# Designing a nanobody against a bacterial response regulator: a worked study of single mutations

The target is a two-component response regulator from Rhodovulum sp. PH10, possibly one domain of it. The binder is a nanobody.

Target sequence: MARILVIDDDELVRTSLRVLLETEGHELVLVENGRAGLASAGATPFDLVICDVFMPEMDGFETIRALHRRHPSLPVLVMSGNRIERTGAPAPDFLRMAVDLGAVGSLRKPLQASEILAAVARCLAVRPGPAT

Starting binder sequence: QVKLEESGGGLVQAGGSLRLSCAASERISGDYMMAWFRQAPGAEREFVAVIRSTTGSIYYADSVKGRFTISRDNAKVTVYLQMNNLKREDTAVYFCAVLVFIRRGRRNDYLEYWGQGTQVTVSS

Modelled complex:
């Protein structure tokens, strides 16, 4: 159905996404860092990227920016870690930053299957599938 | 808990400059980001600039790149936004935010703090 690149340094997250999305008929390429993700996106075409932004380095945000600049038609869906505290003025999610840097949407961990599937379907519907 | 206090907002003519400050009520050590967001009347809050404590990496929204400069005090949890060549489109409430990363094995937890905002008004 679609070819999806997953960038996340957590093997459990990568495995969970593979099981979920391959069951839906998608083909997945799984990498553990932004450098490998950029290389993969440059080597073969993808319909969607799912990228963790809170990897141990600032690599996730740099990865989103580079993906958007190099592949402006390639939707990037971001994932974040667990938010354990939020205080201060009412505000949108800090993940809004990722959208302003080029992502098309965001998901917060822990990820629920229904949220992942809905977000992936929206991203694929907004961006045409493999073009002729 | 951590409280953020913005200052430096005000009224300025187009082409002018302002400098915003944001101070945290407590020291924060380790890996964190300090950011500025803004919200014009009737609009969604949008990202302006961010700086990461450990690497010093800086990112700007395209609309402010080249005009705004984010910096921080190396000794404190204080972030600044130098805003030059201001335009009417820069009129907004500017919010400071801090995102503190907490690593627990492979788990990436975070704390998210927001200030109350400071008004910037750019007149023609």
């Amino acid at each position: 159905m679609a070819r999806i690149l997953v960038i996340d340094d957590d093997e459990l997250v990568r495995t969970s996404l593979r099981v979920l999305l391959e069951t839906e008929g998608h083909e997945l390429v799984l990498v553990e860092n932004g450098r490998a993700g950029l290389a993969s996106a440059g080597a073969t075409p993808f319909d969607l990227v799912i990228c963790d932004v809170f990897m141990p380095e600032m690599d996730g945000f740099e990865t989103i920016r580079a993906l958007h600049r190099r592949h402006p038609s390639l939707p990037v869906l971001v994932m974040s870690g667990n938010r354990i505290e939020r205080t201060g003025a009412p505000a949108p999610d800090f993940l809004r930053m990722a959208v302003d840097l080029g992502a098309v949407g965001s998901l917060r961990k822990p990820l629920q299957a229904s949220e992942i599937l809905a977000a992936v379907a929206r991203c694929l519907a907004v961006r045409p599938g493999p073009a002729t | 808990q951590v409280k953020l206090e913005e200052s430096g907002g005000g009224l300025v003519q187009a082409g002018g400059s302002l400098r915003l400050s944001c101070a945290a009520s407590e020291r924060i050590s380790g890996d964190y980001m300090m950011a500025w967001f803004r919200q014009a009347p009737g609009a969604e809050r949008e990202f302006v600039a961010v700086i990461r404590s450990t690497t010093g990496s800086i990112y700007y929204a395209d609309s402010v790149k080249g005009r705004f400069t984010i910096s921080r005090d190396n000794a404190k949890v204080t972030v600044y936004l130098q805003m030059n060549n201001l335009k009417r489109e820069d009129t907004a409430v500017y919010f400071c935010a801090v995102l503190v990363f907490i690593r627990r094995g492979r788990r990436n937890d975070y704390l998210e703090y927001w200030g109350q905002g400071t008004q910037v008004t750019v007149s023609s």

Residues are numbered sequentially along each chain as shown, so binder numbers may differ from antibody schemes.

The site on the target mixes three kinds of surface. Aromatic side chains F54, F61 and F94 offer greasy patches. Acidic residues gather around them, with D9 and D10 on one loop and D59 and E62 in another region. Basic residues R65, R83, R86 and R108 add positive charge. The binder meets this surface with its three CDR loops and part of its framework.

Every structure here is modelled, and every verdict on binding is a prediction drawn from that modelled interface, not a measurement. Each variant is compared with the current lead, the best design so far.

## R106L

Problem: Binder residue R106 sits in CDR3. What happens when the mutation R106L replaces a long, positively charged side chain with a greasy, uncharged one?

Solution: The predicted effect is negative, so the starting design stays the current lead. R106 hydrogen-bonds to the backbone of target D9, whereas L106 has no placement the model can trust. A likely reason is that leucine cannot form that polar contact beside the acidic pair D9 and D10.

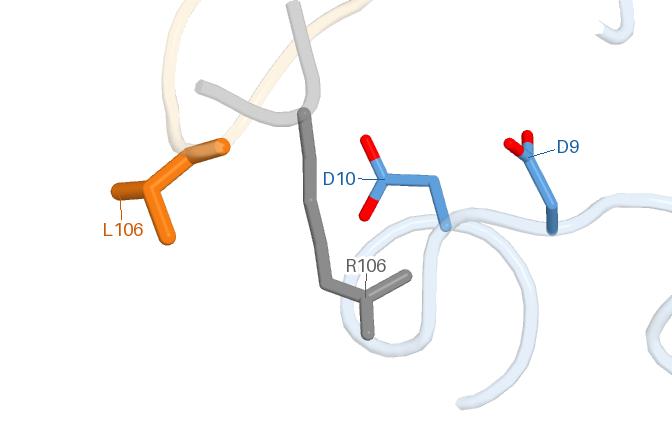
Close-up of R106L with target residues D9 and D10; the old side chain is gray, the new one orange and the target's residues blue. Here and below, any dashes link polar atoms that lie close in one sampled model; only those that persist from model to model count as bonds in the text.

## S57T

Problem: S57 lies in CDR2. Does S57T, which adds one methyl group and keeps the hydroxyl, matter?

Solution: It does in the model: the predicted effect is negative, and the lead is unchanged. S57 has no lasting contact with the target in this design, and T57 cannot be positioned with confidence. The contacts therefore offer no explanation for the drop.

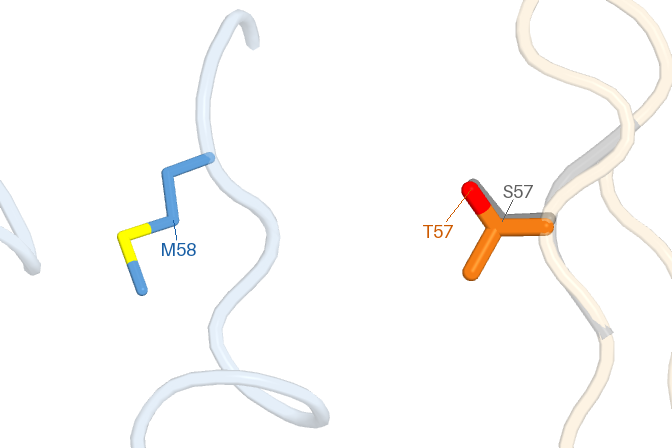
Close-up of S57T with target residue M58.

## Y110K

Problem: Y110 is a CDR3 tyrosine. Can Y110K, which swaps an aromatic ring for a flexible positive chain, do its job?

Solution: Here too the predicted effect is negative, and the mutation is not carried forward. Y110 lies against target F54, G81, N82 and R83, hydrogen-bonds to R108, and pairs backbone to backbone with N82 and I84. The model gives no dependable position for K110. Lysine probably suits this spot poorly because it lacks the ring and brings positive charge near R83 and R108.

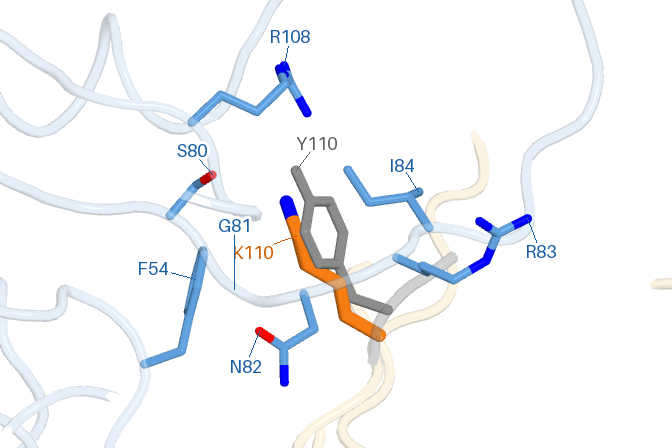
Close-up of Y110K with target residues F54, S80, G81, N82, R83, I84 and R108.

## M33Y

Problem: M33 is in CDR1. How does M33Y, trading a flexible greasy chain for an aromatic ring with a hydroxyl, compare?

Solution: The predicted effect is positive, and this variant becomes the current lead. M33 touches target F61 and F94; Y33 keeps both, adds F54 and hydrogen-bonds to D59. Tyrosine plausibly fits because it offers aromatic surface and a polar group together. Other contacts shift too: binder R52 gains a salt bridge with D59 and binder Y59 reaches E62 and L101, while N108 and D109 lose hydrogen bonds to N82.

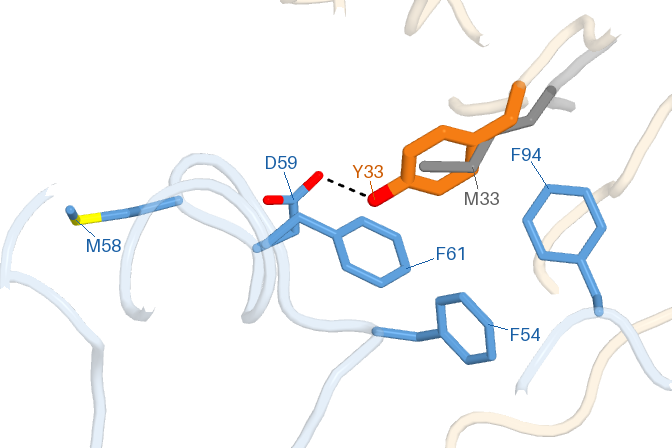
Close-up of M33Y with target residues F54, M58, D59, F61 and F94.

## Y113F

Problem: Y113 sits late in CDR3. Does removing its hydroxyl, through Y113F, change anything?

Solution: The predicted effect is close to neutral, and the lead with Y33 stands. Y113 only grazes target R86, and F113 has no lasting contact at all. With so little at stake in the interface, a small response is unsurprising.

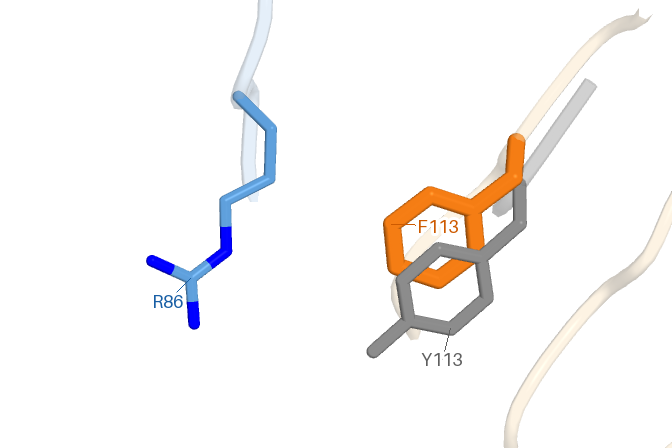
Close-up of Y113F with target residue R86.

## R106N

Problem: Back at CDR3 position 106, now in the lead with Y33, R106N removes the charge but keeps a polar side chain. Is that enough?

Solution: About level with the current lead, this variant has a roughly neutral predicted effect and is not adopted. R106 hydrogen-bonds to the backbone of target D9 and rests on D10, but also sits near the like-charged R14. N106 makes only slight contact with D9 and D10. Perhaps losing the attractive contacts is offset by relief from R14; elsewhere, binder W114 gains contact with F94.

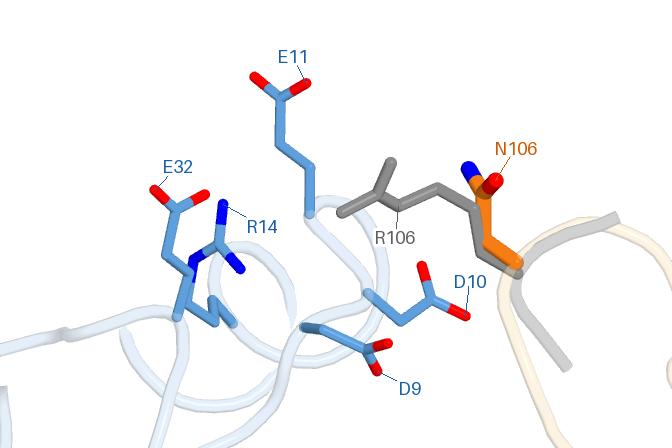
Close-up of R106N with target residues D9, D10, E11, R14 and E32.

## N108T

Problem: N108 is another polar CDR3 residue. Can the smaller hydroxyl of N108T stand in for its amide?

Solution: No clear change is expected: the predicted effect is near neutral, and N108 stays. Its side chain hydrogen-bonds to the backbone of target F54, while T108 merely brushes F54 and N82. The lost hydrogen bond appears to carry little weight in the prediction, though the contacts do not show what compensates.

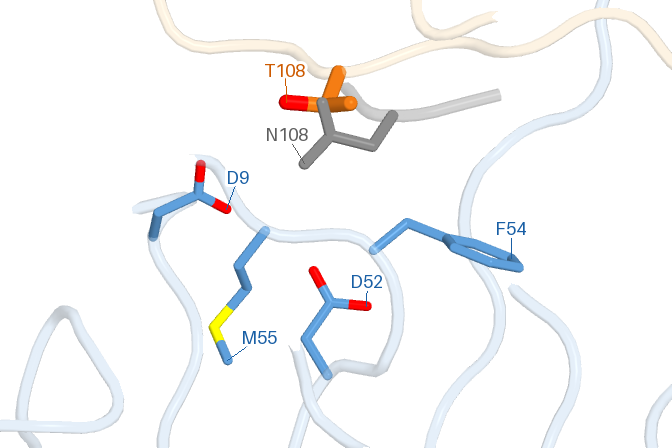
Close-up of N108T with target residues D9, D52, F54 and M55.

## A35S

Problem: A35 is a small CDR1 residue. What does A35S do by adding a hydroxyl at nearly the same size?

Solution: The model calls it a near tie, with a neutral predicted effect, and the lead keeps A35. Alanine touches the ring of target F94; S35 has no lasting contact. Alanine offers only a small greasy surface, which may be why its loss costs so little.

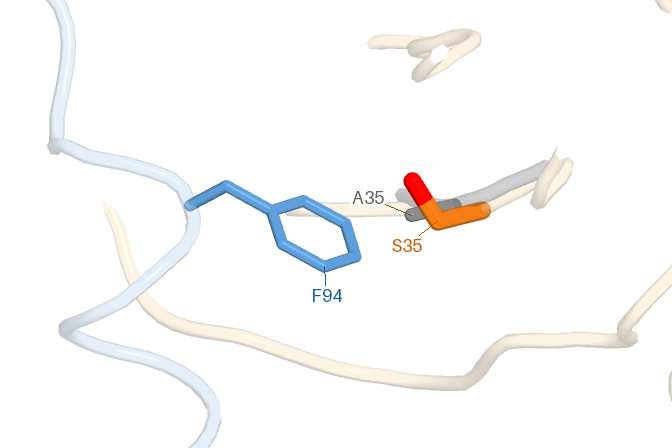
Close-up of A35S with target residue F94.

## Y110F

Problem: Position 110 in CDR3 returns with a gentler mutation. Y110F keeps the ring and drops the hydroxyl. Which part matters?

Solution: The predicted effect is about neutral, so the current lead is retained. Y110 hydrogen-bonds to target R108; F110 loses that bond but lies against R108, G81, N82 and R83, and keeps its backbone pairing with N82 and I84. The retained ring contacts probably make up for the missing hydroxyl. Binder I102 also loses its contact with I84.

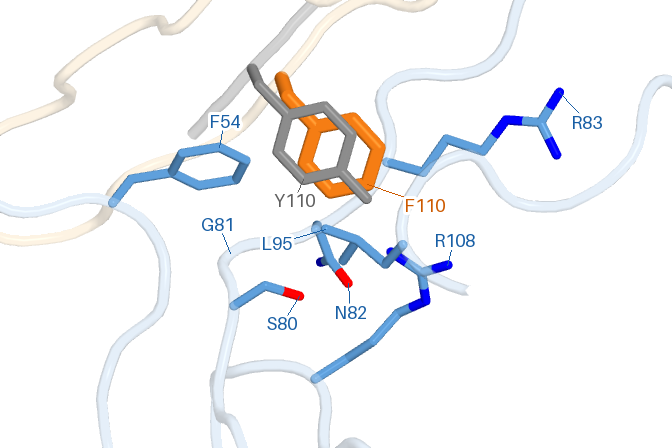
Close-up of Y110F with target residues F54, S80, G81, N82, R83, L95 and R108.

## Y33R

Problem: Y33 in CDR1 lies near acidic D59. Would Y33R, with a full positive charge, serve better than a tyrosine?

Solution: The predicted effect is negative, and Y33 remains in the lead. R33 does form a salt bridge with target D59 and still touches F61, but contact with F54 and F94 disappears. The gain in charge pairing seems not to repay the lost aromatic contact. Neighbours rearrange as well: binder R52 gains a salt bridge with E62, while Y59 loses contacts with D59 and F61.

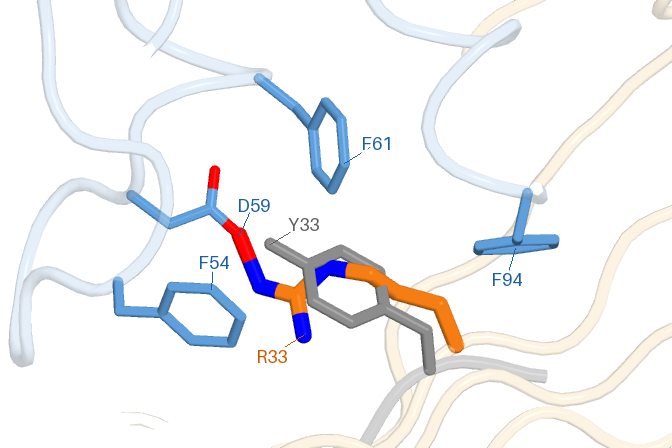
Close-up of Y33R with target residues F54, D59, F61 and F94.

## F101I

Problem: F101 is in CDR3. What follows when F101I replaces a flat aromatic ring with a smaller, branched greasy chain?

Solution: The predicted effect is strongly positive, and the current lead now carries I101 as well as Y33. Both F101 and I101 lie against target F54, so the direct contact hardly differs. Nearby, binder R103 gains a hydrogen bond to the backbone of F54, and N108 gains contact with F54 and backbone pairing with G81. These gains may contribute, but they do not fully explain so large a shift.

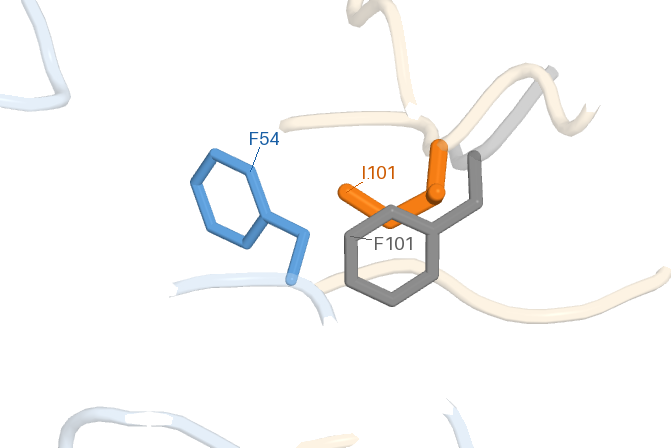
Close-up of F101I with target residue F54.

## Y33G

Problem: Y33G strips CDR1 position 33 of its side chain altogether. How much does the design rely on it?

Solution: Heavily, by this estimate: the predicted effect is strongly negative, and Y33 stays. Tyrosine touches target F54, F61 and F94 and hydrogen-bonds to D59. Glycine has no side chain to replace any of this, the likeliest reason for the fall, and the model cannot place G33 reliably.

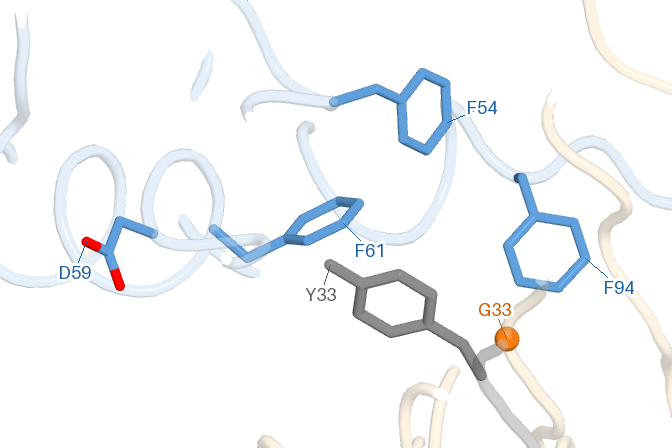
Close-up of Y33G with target residues F54, D59, F61 and F94.

## R107S

Problem: R107 is a charged CDR3 residue. Does R107S, short and neutral, disturb the interface?

Solution: Hardly: the predicted effect is near neutral, and the lead keeps R107. The arginine makes only marginal contact with target N82, and S107 makes none that lasts. Little is lost directly, and binder N108 gains a hydrogen bond to D9.

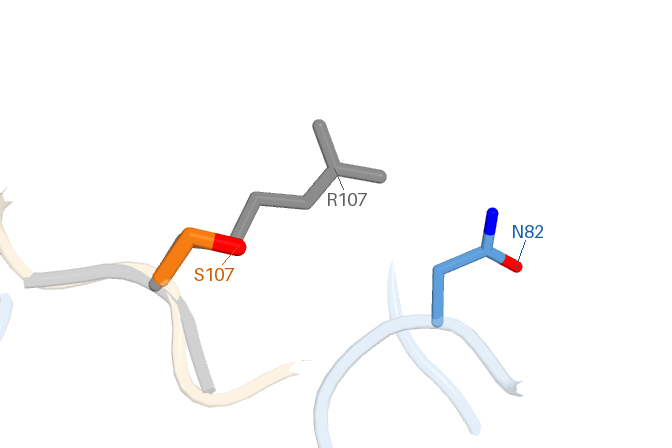
Close-up of R107S with target residue N82.

## Y59W

Problem: Y59 sits in CDR2. Is the larger ring system of Y59W worth the loss of tyrosine's hydroxyl?

Solution: The predicted effect is positive, and W59 joins Y33 and I101 in the current lead. Y59 hydrogen-bonds to target D59 and to the backbone of E62; W59 gives up both but still lies against F61, E62, R65 and L101. Its broader aromatic surface probably suits this patch. Binder R52 and T55 also gain contacts with E62, while Y33 loses F61 and F47 loses a hydrogen bond to D100.

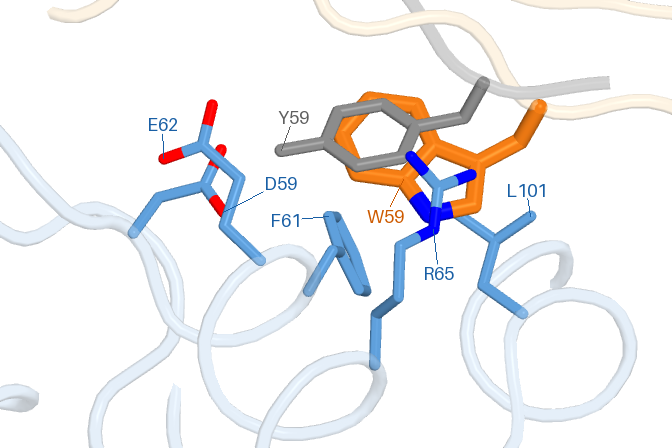
Close-up of Y59W with target residues D59, F61, E62, R65 and L101.

## Y33R, with W59 in place

Problem: The surroundings of CDR1 position 33 have changed, and Y33 no longer touches F61. Does Y33R fare differently now?

Solution: The predicted effect is strongly negative, and the lead keeps its tyrosine. Y33 lies against target F54 and hydrogen-bonds to D59, while R33 has no trustworthy placement. As before, positive charge seems a poor substitute for an aromatic ring here.

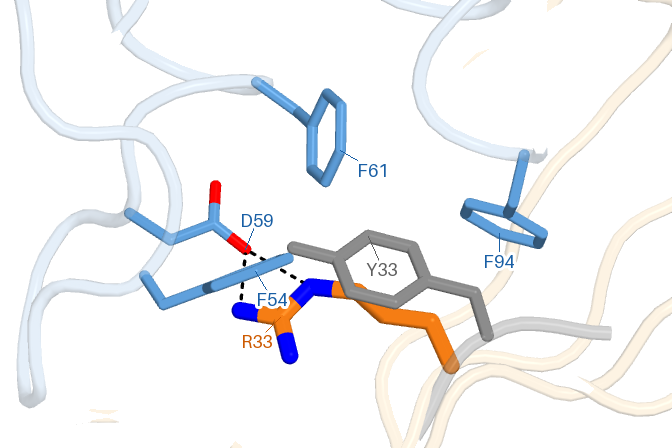
Close-up of Y33R in the lead with W59, showing target residues F54, D59, F61 and F94.

## I58T

Problem: I58 is a greasy CDR2 residue. Does the more polar I58T alter the interface?

Solution: The predicted effect is roughly neutral, and I58 is kept. Both residues make the same contact, a hydrogen bond from the binder's backbone to target R65. Since that bond does not use the side chain, the exchange can plausibly pass with little consequence.

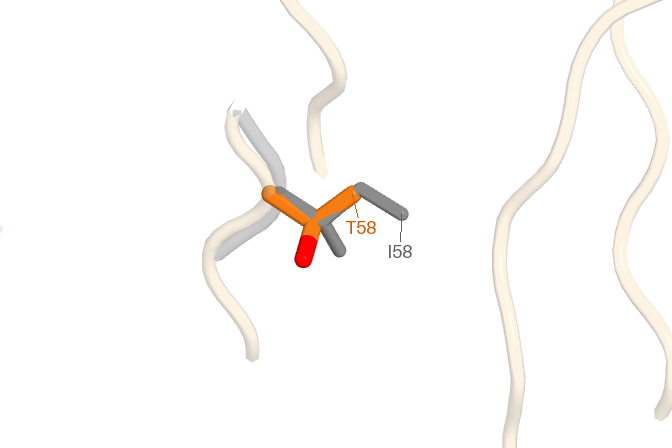
Close-up of I58T, where no target residue is close enough to be drawn.

## The final design

The best design carries M33Y, F101I and Y59W. Compared with the start, its predicted effect is strongly positive, and its modelled interface is confident.

Final binder sequence: QVKLEESGGGLVQAGGSLRLSCAASERISGDYYMAWFRQAPGAEREFVAVIRSTTGSIWYADSVKGRFTISRDNAKVTVYLQMNNLKREDTAVYFCAVLVIIRRGRRNDYLEYWGQGTQVTVSS

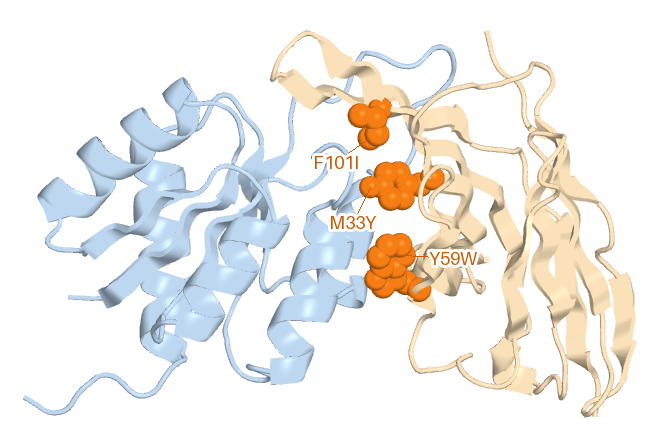
The whole final complex, with the target pale blue, the binder pale orange and the side chains that differ from the start as orange spheres.

## What this target wants from a binder

The predictions favor an aromatic side chain with a polar group at position 33, where tyrosine meets target F54 and D59. Methionine is weaker, and arginine and glycine are best avoided. At position 59, a broad aromatic residue suits the patch formed by F61, E62, R65 and L101, with tryptophan favored over tyrosine. At position 101, isoleucine is strongly favored over phenylalanine against F54, though the contacts leave the size of that benefit partly unexplained.

Position 110 calls for an aromatic ring beside R83 and R108: tyrosine and phenylalanine come out about equal, while lysine is disfavored. Position 106, near D9 and D10, accepts arginine or asparagine but not leucine, which suggests keeping it polar. The leucine and lysine variants were judged in the starting design and their milder counterparts in a later lead, so those comparisons are indirect. At position 57, serine is preferred to threonine for no visible reason.

The single mutations tried at positions 35, 58, 107, 108 and 113 change little, which makes these places more forgiving, at least for those exchanges. Other modelled contacts, such as the salt bridge between binder E112 and target R83, look useful but remain untested here. The broad lesson is to secure aromatic contact around F54 and F61 first, and not to expect a new charge pair to make up for losing it.